The target is a bacterial protein that binds cyclic diguanosine monophosphate. Its site is a patch of β-strands and adjoining loops, where exposed hydrophobic side chains lie beside several acidic ones.

Target sequence: MTERRRFSRIIYQAPALIEQGDSVMQATIQDLSLHGLRLQTEDAKSLDLSLPVEVGFSFTQSEQVVQLRASIVLITGNEIRLKINNIDLESISQLKRFIELNVGNDELLHRELEHLANLGEE

Starting antibody Fv: VH: EVQLVESGGGLVQPGGSLRLSCAASGFTLSGLYLNWVRQAPGKGLEWVGEILDENNGYTTHYAESVKGRFTISRDDSKNSLYLQMNSLKTEDTAVYYCARLRPGVPYPGGTITGVVPWGQGTTVTVSS VL: DIVMTQTPLSLSVTPGQPASISCKSSQSLVDSNGITKLNWVLQKPGQSPQRLIYEASNRLSGVPDRFSGSGSGTDFTLKISRVEAEDVGVYYCMQTLGLITFGQGTKLEIK

The two are predicted to dock like this:
């Protein structure tokens, strides 16, 4: 089984900071996986798409900060899609644990996402 | 406006002490690594030391020339960085800047920030 | 400590001409992730320093295209393709791999 099929995107909203050079901006995570993040920010236009970003955030019940380095895949309006390039062992362990606790396999994630969508339509 | 503002400089005799402050406005210091850099009159930039963030235990590092005499501290609730200088020598005469030099680990919950420039500096003169 | 050595220490350049500044480190500035921790900093007359280049070649926002950084390992170069009057000041290389250290500075003047 490939890594793509083992790790799903988890809907998760939390504050994050994005740094590029000397610029620091606030963003809100929308979802994440072991491979990438999707975030929202009012300051998306100020980012240079050709340069990497550093991202920091904490999971809600954790005192530990997840830090990672990413490349910008796409900016659409206020939405930023990032591909994770570098992440230290402590940060990847936290991220992996979070994903495992929220999704056991692709089938479980699919059912939960479908359930949430059906509740919103009622 | 995003800025760092140093204060507390002045004239002091050799062997004396001085405490410098650096106040941040327009952004939150939490999660950032912070530095003191100095520049003696007519000379180049010299790194003095750094302090890491709360998540890294506020660990400090110093240049050999100031180790044991200078102490860096921070108070994130006051959005401020400090440099306690003891046993001052004439070669400590310089403009002192506070700055963010390395990427820190940004911490959520801060205010919206822009480019974090170096401070304008505060002058310390150590002479008899 | 990592020693940073700049050459030349002084440049006098006719406007519109190129300028080149060399910086050599006493050891490799590449970290365990393959990232080069070399920066270029400019201090204009009467101003605080400002970073121009990070990770050897990445320009900060607002830094003109005429500035370019290159190099690897221990040998680095900052080039200005066409010097302008506003470029006067002292240029420092700065490493952030270990305890932070600066080169001696290169003063750029207009002829």
């Amino acid at each position: 089984m490939t890594e793509r099929r083992r790790f799903s995107r988890i809907i998760y909203q939390a504050p994050a900071l994005i740094e590029q050079g000397d610029s620091v901006m606030q963003a809100t995570i929308q979802d994440l996986s072991l491979h990438g993040l999707r975030l929202q920010t009012e300051d998306a236009k100020s980012l240079d798409l050709s340069l990497p970003v550093e991202v920091g955030f904490s999971f809600t019940q954790s005192e530990q900060v997840v830090q990672l380095r990413a490349s910008i895949v796409l900016i659409t309006g206020n939405e930023i899609r990032l591909k994770i390039n570098n992440i230290d062992l402590e940060s990847i362990s936290q991220l992996k644990r979070f994903i495992e606790l929220n999704v056991g396999n692709d089938e479980l994630l699919h059912r939960e996402l479908e359930h949430l969508a059906n509740l919103g339509e009622e | 406006e995003v800025q760092l503002v140093e204060s507390g400089g002045g004239l002091v005799q050799p062997g004396g002490s001085l405490r410098l402050s650096c106040a941040a406005s327009g952004f939150t210091l939490s999660g950032l690594y912070l530095n003191w850099v100095r520049q003696a009159p007519g000379k180049g930039l010299e790194w003095v030391g750094e302090i890491l963030d709360e998540n890294n235990g506020y660990t400090t590092h110093y240049a050999e020339s100031v180790k044991g005499r200078f102490t860096i501290s921070r108070d994130d609730s006051k959005n401020s960085l400090y440099l306690q200088m003891n046993s001052l020598k004439t070669e400590d005469t310089a403009v002192y800047y506070c700055a963010r030099l390395r990427p820190g680990v940004p911490y959520p919950g801060g205010t919206i920030t822009g480019v974090v420039p170096w401070g304008q500096g505060t002058t310390v003169t150590v002479s008899s | 400590d990592i020693v940073m050595t700049q050459t030349p220490l002084s440049l006098s350049v006719t406007p519109g001409q190129p300028a080149s500044i060399s910086c050599k480190s006493s050891q490799s500035l590449v970290d365990s992730n393959g990232i080069t921790k070399l920066n270029w900093v400019l201090q204009k007359p009467g101003q605080s320093p400002q970073r121009l280049i990070y990770e050897a070649s990445n320009r900060l926002s607002g830094v003109p295209d005429r500035f370019s950084g290159s190099g690897s390992g221990t040998d680095f170069t900052l080039k200005i393709s066409r010097v302008e009057a506003e470029d006067v000041g002292v240029y420092y290389c700065m490493q952030t791999l270990g305890l932070i250290t600066f080169g001696q500075g290169t003063k750029l003047e207009i002829k």

Antibody residues are marked HC (heavy chain) or LC (light chain) and numbered sequentially along each chain; unmarked residues belong to the target. All structures and binding outcomes here are computed, and none has been checked by experiment.

At the outset, CDR-H3 lies across the strands, while the light chain meets D22, L51 and R69. Each step modifies the best design so far, and only improvements are carried forward.

The first step, HC G104→H, is predicted to enhance affinity. Glycine only grazes E19, whereas histidine hydrogen-bonds to E19 through its backbone and to Q67 through its side chain. Neighboring HC V105 also gains contacts with L17 and Q67, suggesting a better-seated CDR-H3. The mutation is kept.

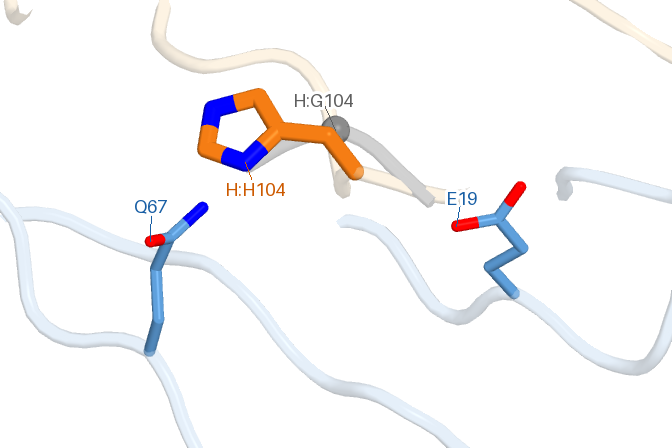
HC G104→H beside E19 and Q67, with the old residue gray, the new side chain orange and target residues blue. Only one of the repeated predictions is pictured each time, with dashes for its possible hydrogen bonds; only those that persist from model to model count as bonds in the text.

For HC N55→Y in CDR-H2, the model gives essentially unaltered binding. Asparagine brushes V65; tyrosine rests against Q64 and V65 and hydrogen-bonds to the V65 backbone. These added contacts bring no clear benefit, and the mutation is set aside.

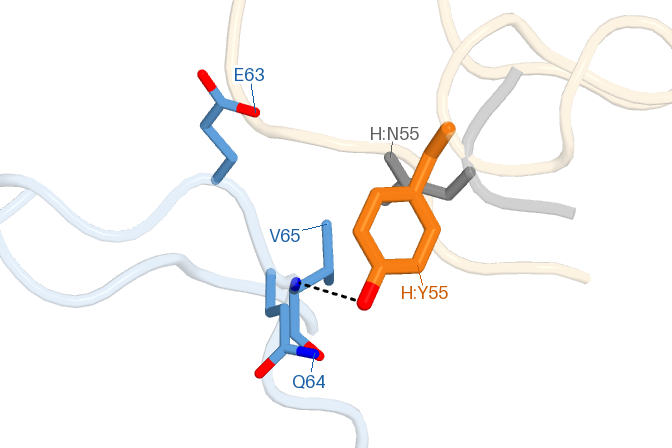
HC N55→Y beside E63, Q64 and V65.

The HC V105→I form is predicted to perform on a par with the best design so far. Both CDR-H3 side chains cover L17, V55 and G56, with isoleucine trading E54 for I18, E19 and Q67. There seems to be room for the extra carbon but little reward, so valine stays.

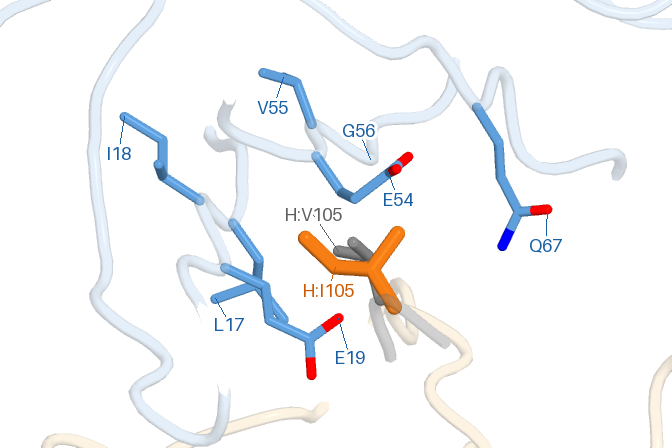
HC V105→I among L17, I18, E19, E54, V55, G56 and Q67.

HC R100→Y, at the base of CDR-H3, is computed to reduce affinity. Tyrosine touches E19 and hydrogen-bonds to it, but arginine's salt bridge to that residue is gone. A neutral hydroxyl is probably a poor substitute for positive charge on this acidic surface. Arginine is retained.

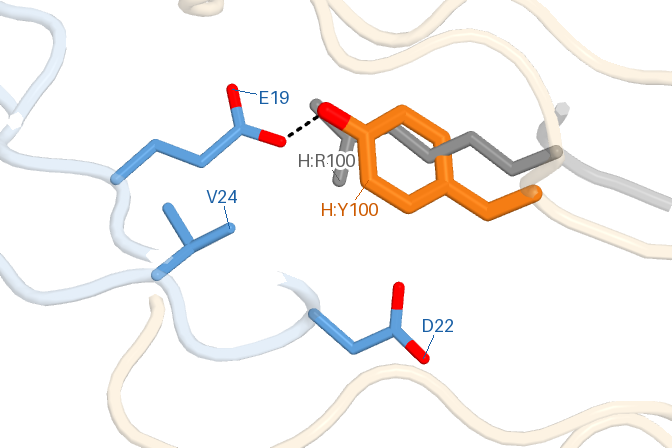
HC R100→Y beside E19, D22 and V24.

For HC N55→Y + HC P103→Q + HC I112→P, the model indicates improved binding. Tyrosine settles against V65. In CDR-H3, glutamine replaces a proline that hardly reaches E19, and hydrogen-bonds to D22 and the G21 backbone. The new proline exchanges isoleucine's V24 contact for L17, M25 and Q26, and may stiffen the loop. All three are kept. Tyrosine alone makes little difference, so the CDR-H3 changes probably matter, though their shares cannot be separated.

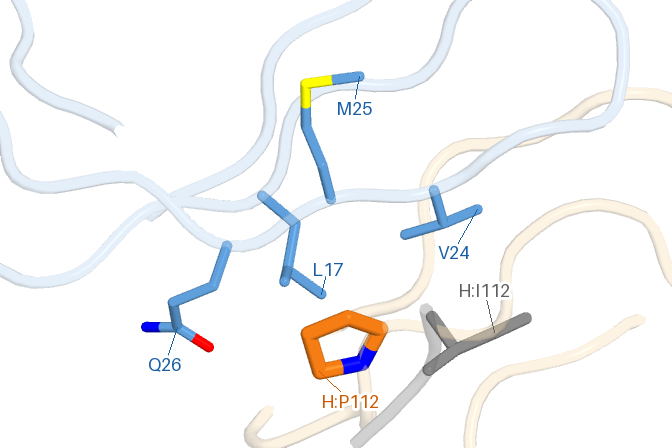
HC I112→P beside L17, V24, M25 and Q26.

The HC H104→F form is expected to bind less well than the best design so far. The backbone bond to E19 survives, but phenylalanine merely leans on Q67 where histidine hydrogen-bonds to it, and HC V105 loses its own bond to E19. The polarity of the ring appears to matter, and histidine stays.

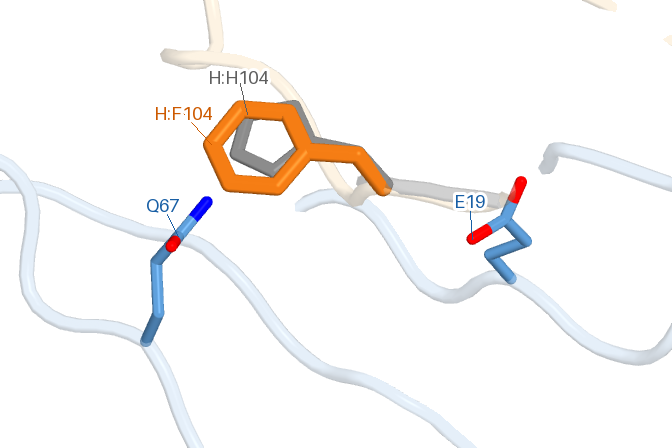
HC H104→F beside E19 and Q67.

LC I35→F in CDR-L1 is predicted to reduce affinity sharply and is dropped. Isoleucine lies against R69, and a larger, rigid ring may not fit there. The variant cannot be placed reliably on the target, however, so no contacts confirm this.

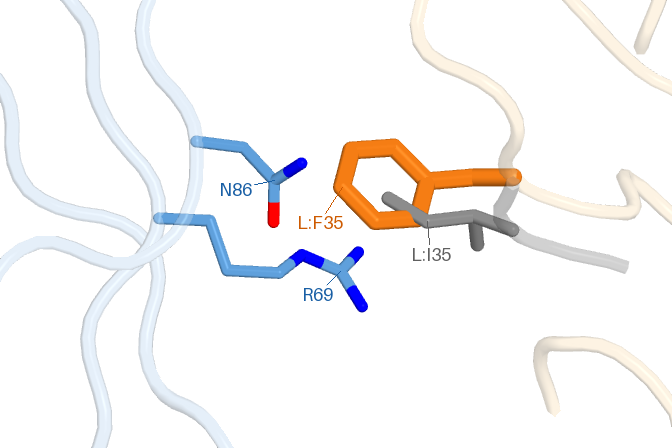
LC I35→F beside R69 and N86.

For HC H104→F + HC P106→N + HC T113→S, the model reports severely impaired binding. The original CDR-H3 residues supply, respectively, bonds to E19 and Q67, packing against L17 and V24, and backbone pairing with V24. No dependable complex emerges for the variant. Phenylalanine is already unfavorable alone, and a polar asparagine on a hydrophobic patch may add to the cost. The set is discarded.

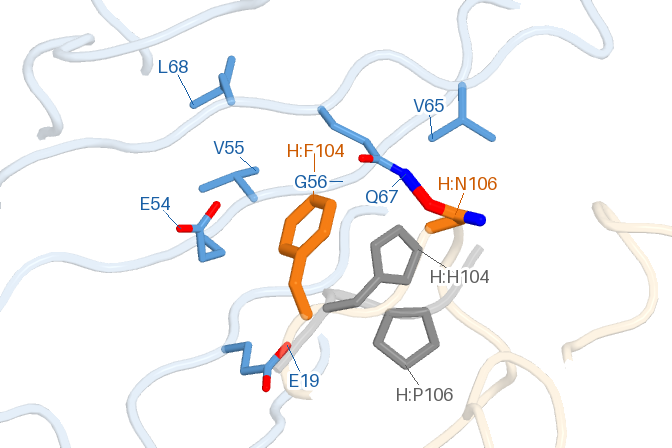
HC H104→F + HC P106→N near E19, E54, G56, V65 and Q67.

The HC Y55→M + LC E55→Q + LC N58→L form performs far worse in the prediction than the best design so far. It replaces the tyrosine against V65 and two CDR-L2 residues, including the asparagine against L51. Neutralizing LC E55 would relieve its repulsion with E54 but also sacrifice its salt bridge to R69. That loss is a plausible cause, although the uncertain binding geometry singles out no mutation. None is kept.

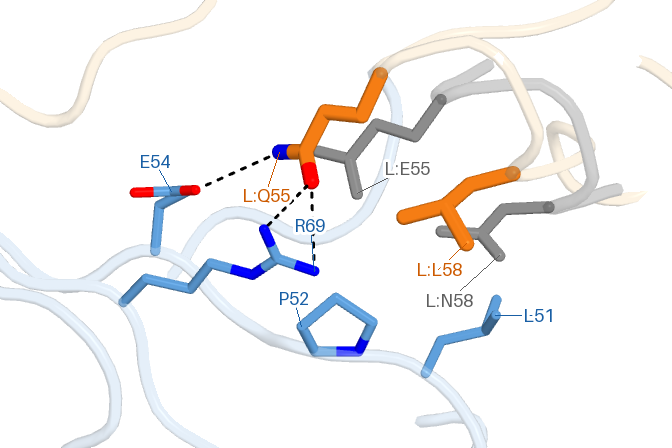
LC E55→Q + LC N58→L beside L51, P52, E54 and R69.

HC G110→A in CDR-H3 is computed to be affinity-neutral. Glycine and alanine both just skim L17, so the added methyl group apparently finds nothing to grip. Glycine remains.

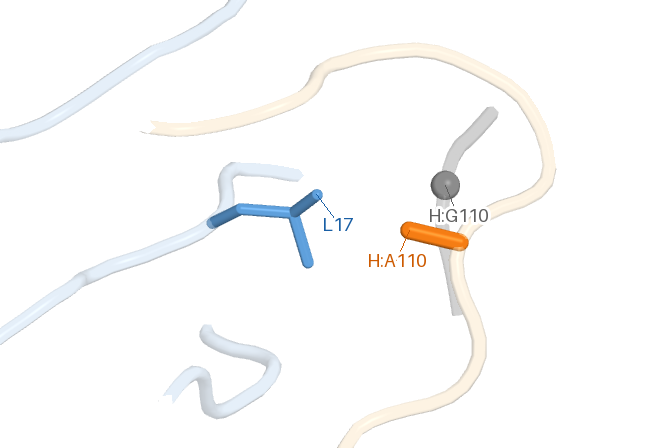
HC G110→A beside L17.

For HC Q103→S + HC H104→G + HC V105→I, modeled binding is impaired. Serine and glycine scarcely meet E19, and the hydrogen bonds from those positions to G21, D22, E19 and Q67 disappear. Isoleucine preserves much of valine's packing and is neutral alone in an earlier design, which points to the lost polar network as the likelier cause. The set is rejected.

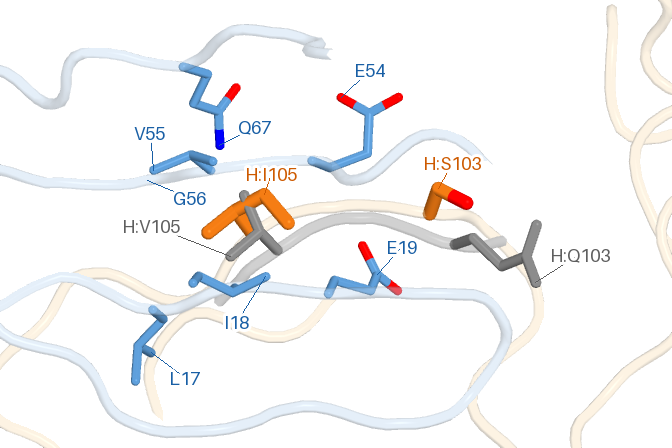
HC Q103→S + HC V105→I near L17, E19, E54, G56 and Q67.

The HC V115→F form is expected to bind about as well as the best design so far. Valine, late in CDR-H3, rests on D22, while phenylalanine only brushes D22 and S23. New packing by HC Q103 on G21 and LC R51 on D22 may compensate. Valine stays.

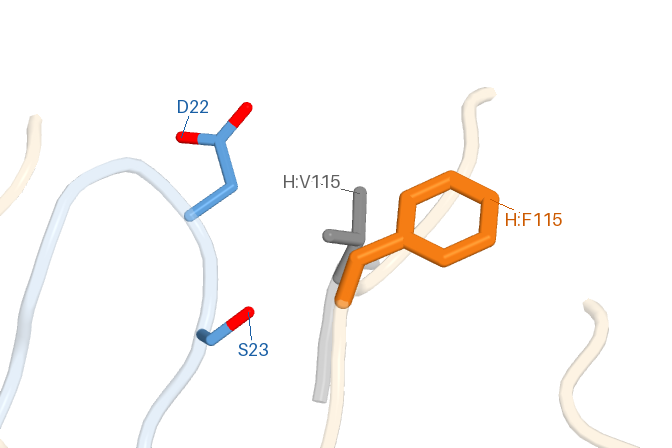
HC V115→F beside D22 and S23.

HC R100→S + HC V105→I + HC P112→T is predicted to be strongly affinity-reducing. It removes the charge paired with E19, enlarges the valine on the strands, and replaces the proline against L17, M25 and Q26. The earlier arginine substitution makes the lost charge a suspect, but without a trustworthy complex the cause remains open. These mutations are discarded.

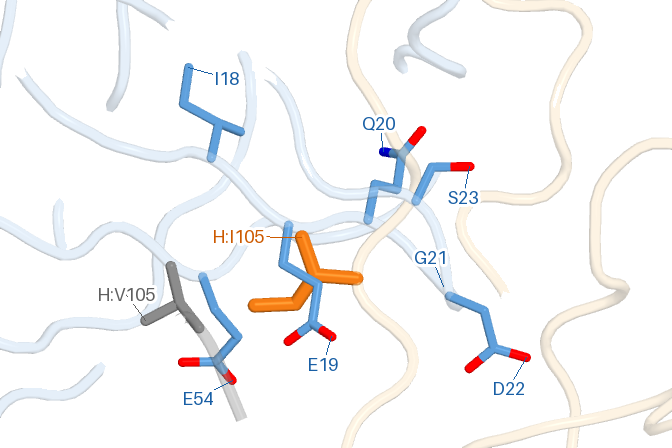
HC V105→I, overlaid on the earlier design's pose, near I18 through S23 and E54.

For HC L32→F in CDR-H1, the model gives greatly improved binding. Leucine makes no consistent target contact, whereas phenylalanine reaches V24. HC T113 now also presses against V24, and HC Y107 gains L17 and G56, although some contacts elsewhere lapse, including the HC V105 bond to Q67. The ring plausibly completes a hydrophobic cluster and helps CDR-H3 settle on the strands. The mutation is kept.

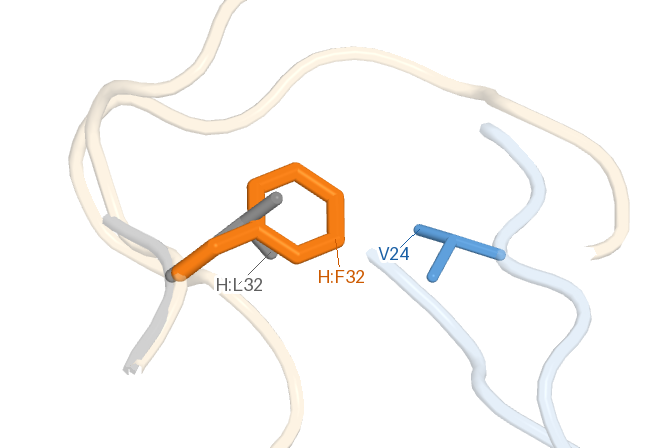
HC L32→F beside V24.

The LC N58→I form is predicted to roughly match the best design so far. Isoleucine extends asparagine's L51 contact to P52, while HC V105 loses touch with G56. Extra hydrophobic surface at this target loop seems to offer little, and asparagine remains.

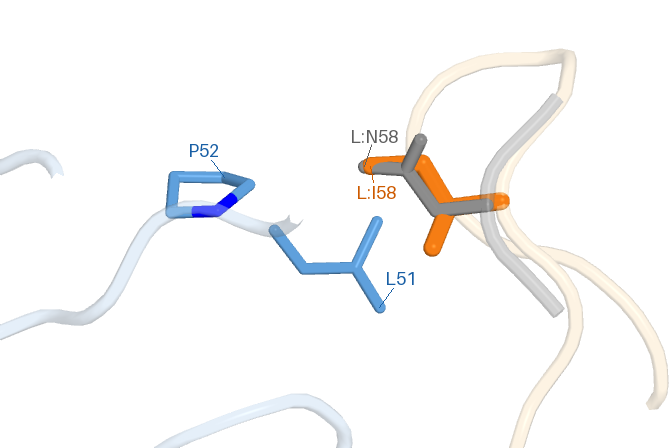
LC N58→I beside L51 and P52.

HC R100→N is computed to reduce affinity greatly. Arginine forms a salt bridge with E19 and bonds to the D22 backbone; the shorter, neutral asparagine holds no lasting contact. HC Y107 also loses its packing against L17, G56 and F57, suggesting that arginine helps position the wider loop. Arginine is retained.

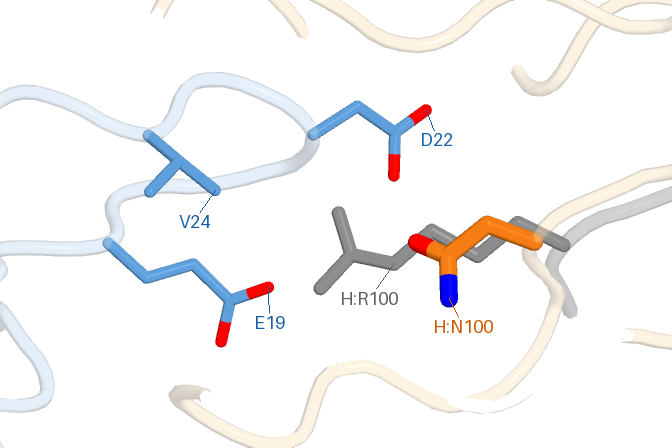
HC R100→N beside E19, D22 and V24.

For LC N58→S, modeled binding is about unchanged. Serine gives up most of the L51 contact at no clear cost, which, together with the isoleucine result, suggests that this contact contributes little. The mutation is not adopted.

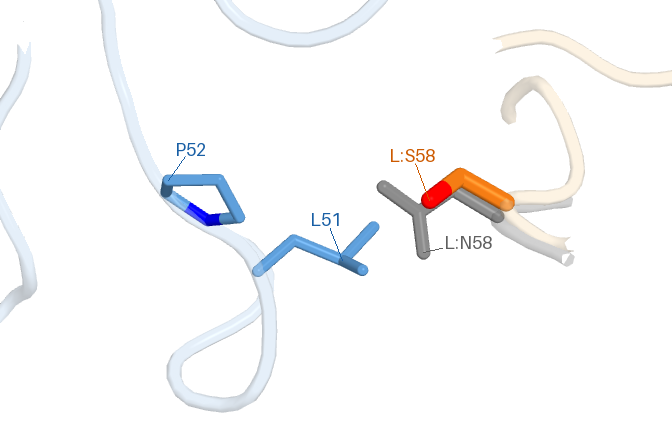
LC N58→S beside L51 and P52.

The best design overall carries HC L32→F + HC N55→Y + HC P103→Q + HC G104→H + HC I112→P. It is predicted to bind far better than the starting Fv, with a confidently modeled interface.

Final sequence: VH: EVQLVESGGGLVQPGGSLRLSCAASGFTLSGFYLNWVRQAPGKGLEWVGEILDEYNGYTTHYAESVKGRFTISRDDSKNSLYLQMNSLKTEDTAVYYCARLRQHVPYPGGTPTGVVPWGQGTTVTVSS VL: DIVMTQTPLSLSVTPGQPASISCKSSQSLVDSNGITKLNWVLQKPGQSPQRLIYEASNRLSGVPDRFSGSGSGTDFTLKISRVEAEDVGVYYCMQTLGLITFGQGTKLEIK

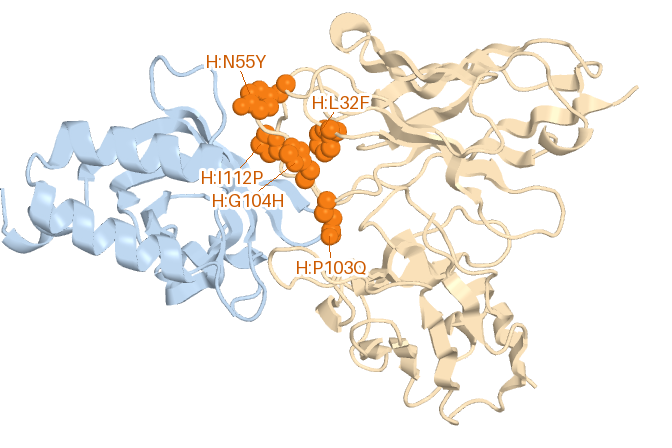
The final complex, with the target pale blue, the antibody pale orange and the mutated side chains as orange spheres.

Against this target, the predictions favor polar anchoring around E19, G21 and D22, combined with hydrophobic cover over L17 and V24. The anchors are a long, positive arginine at HC 100 and a hydrogen-bonding histidine at HC 104, which also reaches Q67. The cover comes from an aromatic ring at HC 32 and a branched aliphatic residue at HC 105, alongside HC P106 and HC Y107. HC Y55, HC Q103 and HC P112 are favored as a group.

Added bulk at HC 110, HC 115 or LC 58 earns little. The predictions argue against removing the charge at HC 100, losing the polar ring at HC 104, or placing phenylalanine at LC 35 beside R69. More tentatively, since the evidence comes from combined mutations, they favor preserving HC P106 and the salt bridge from LC E55 to R69.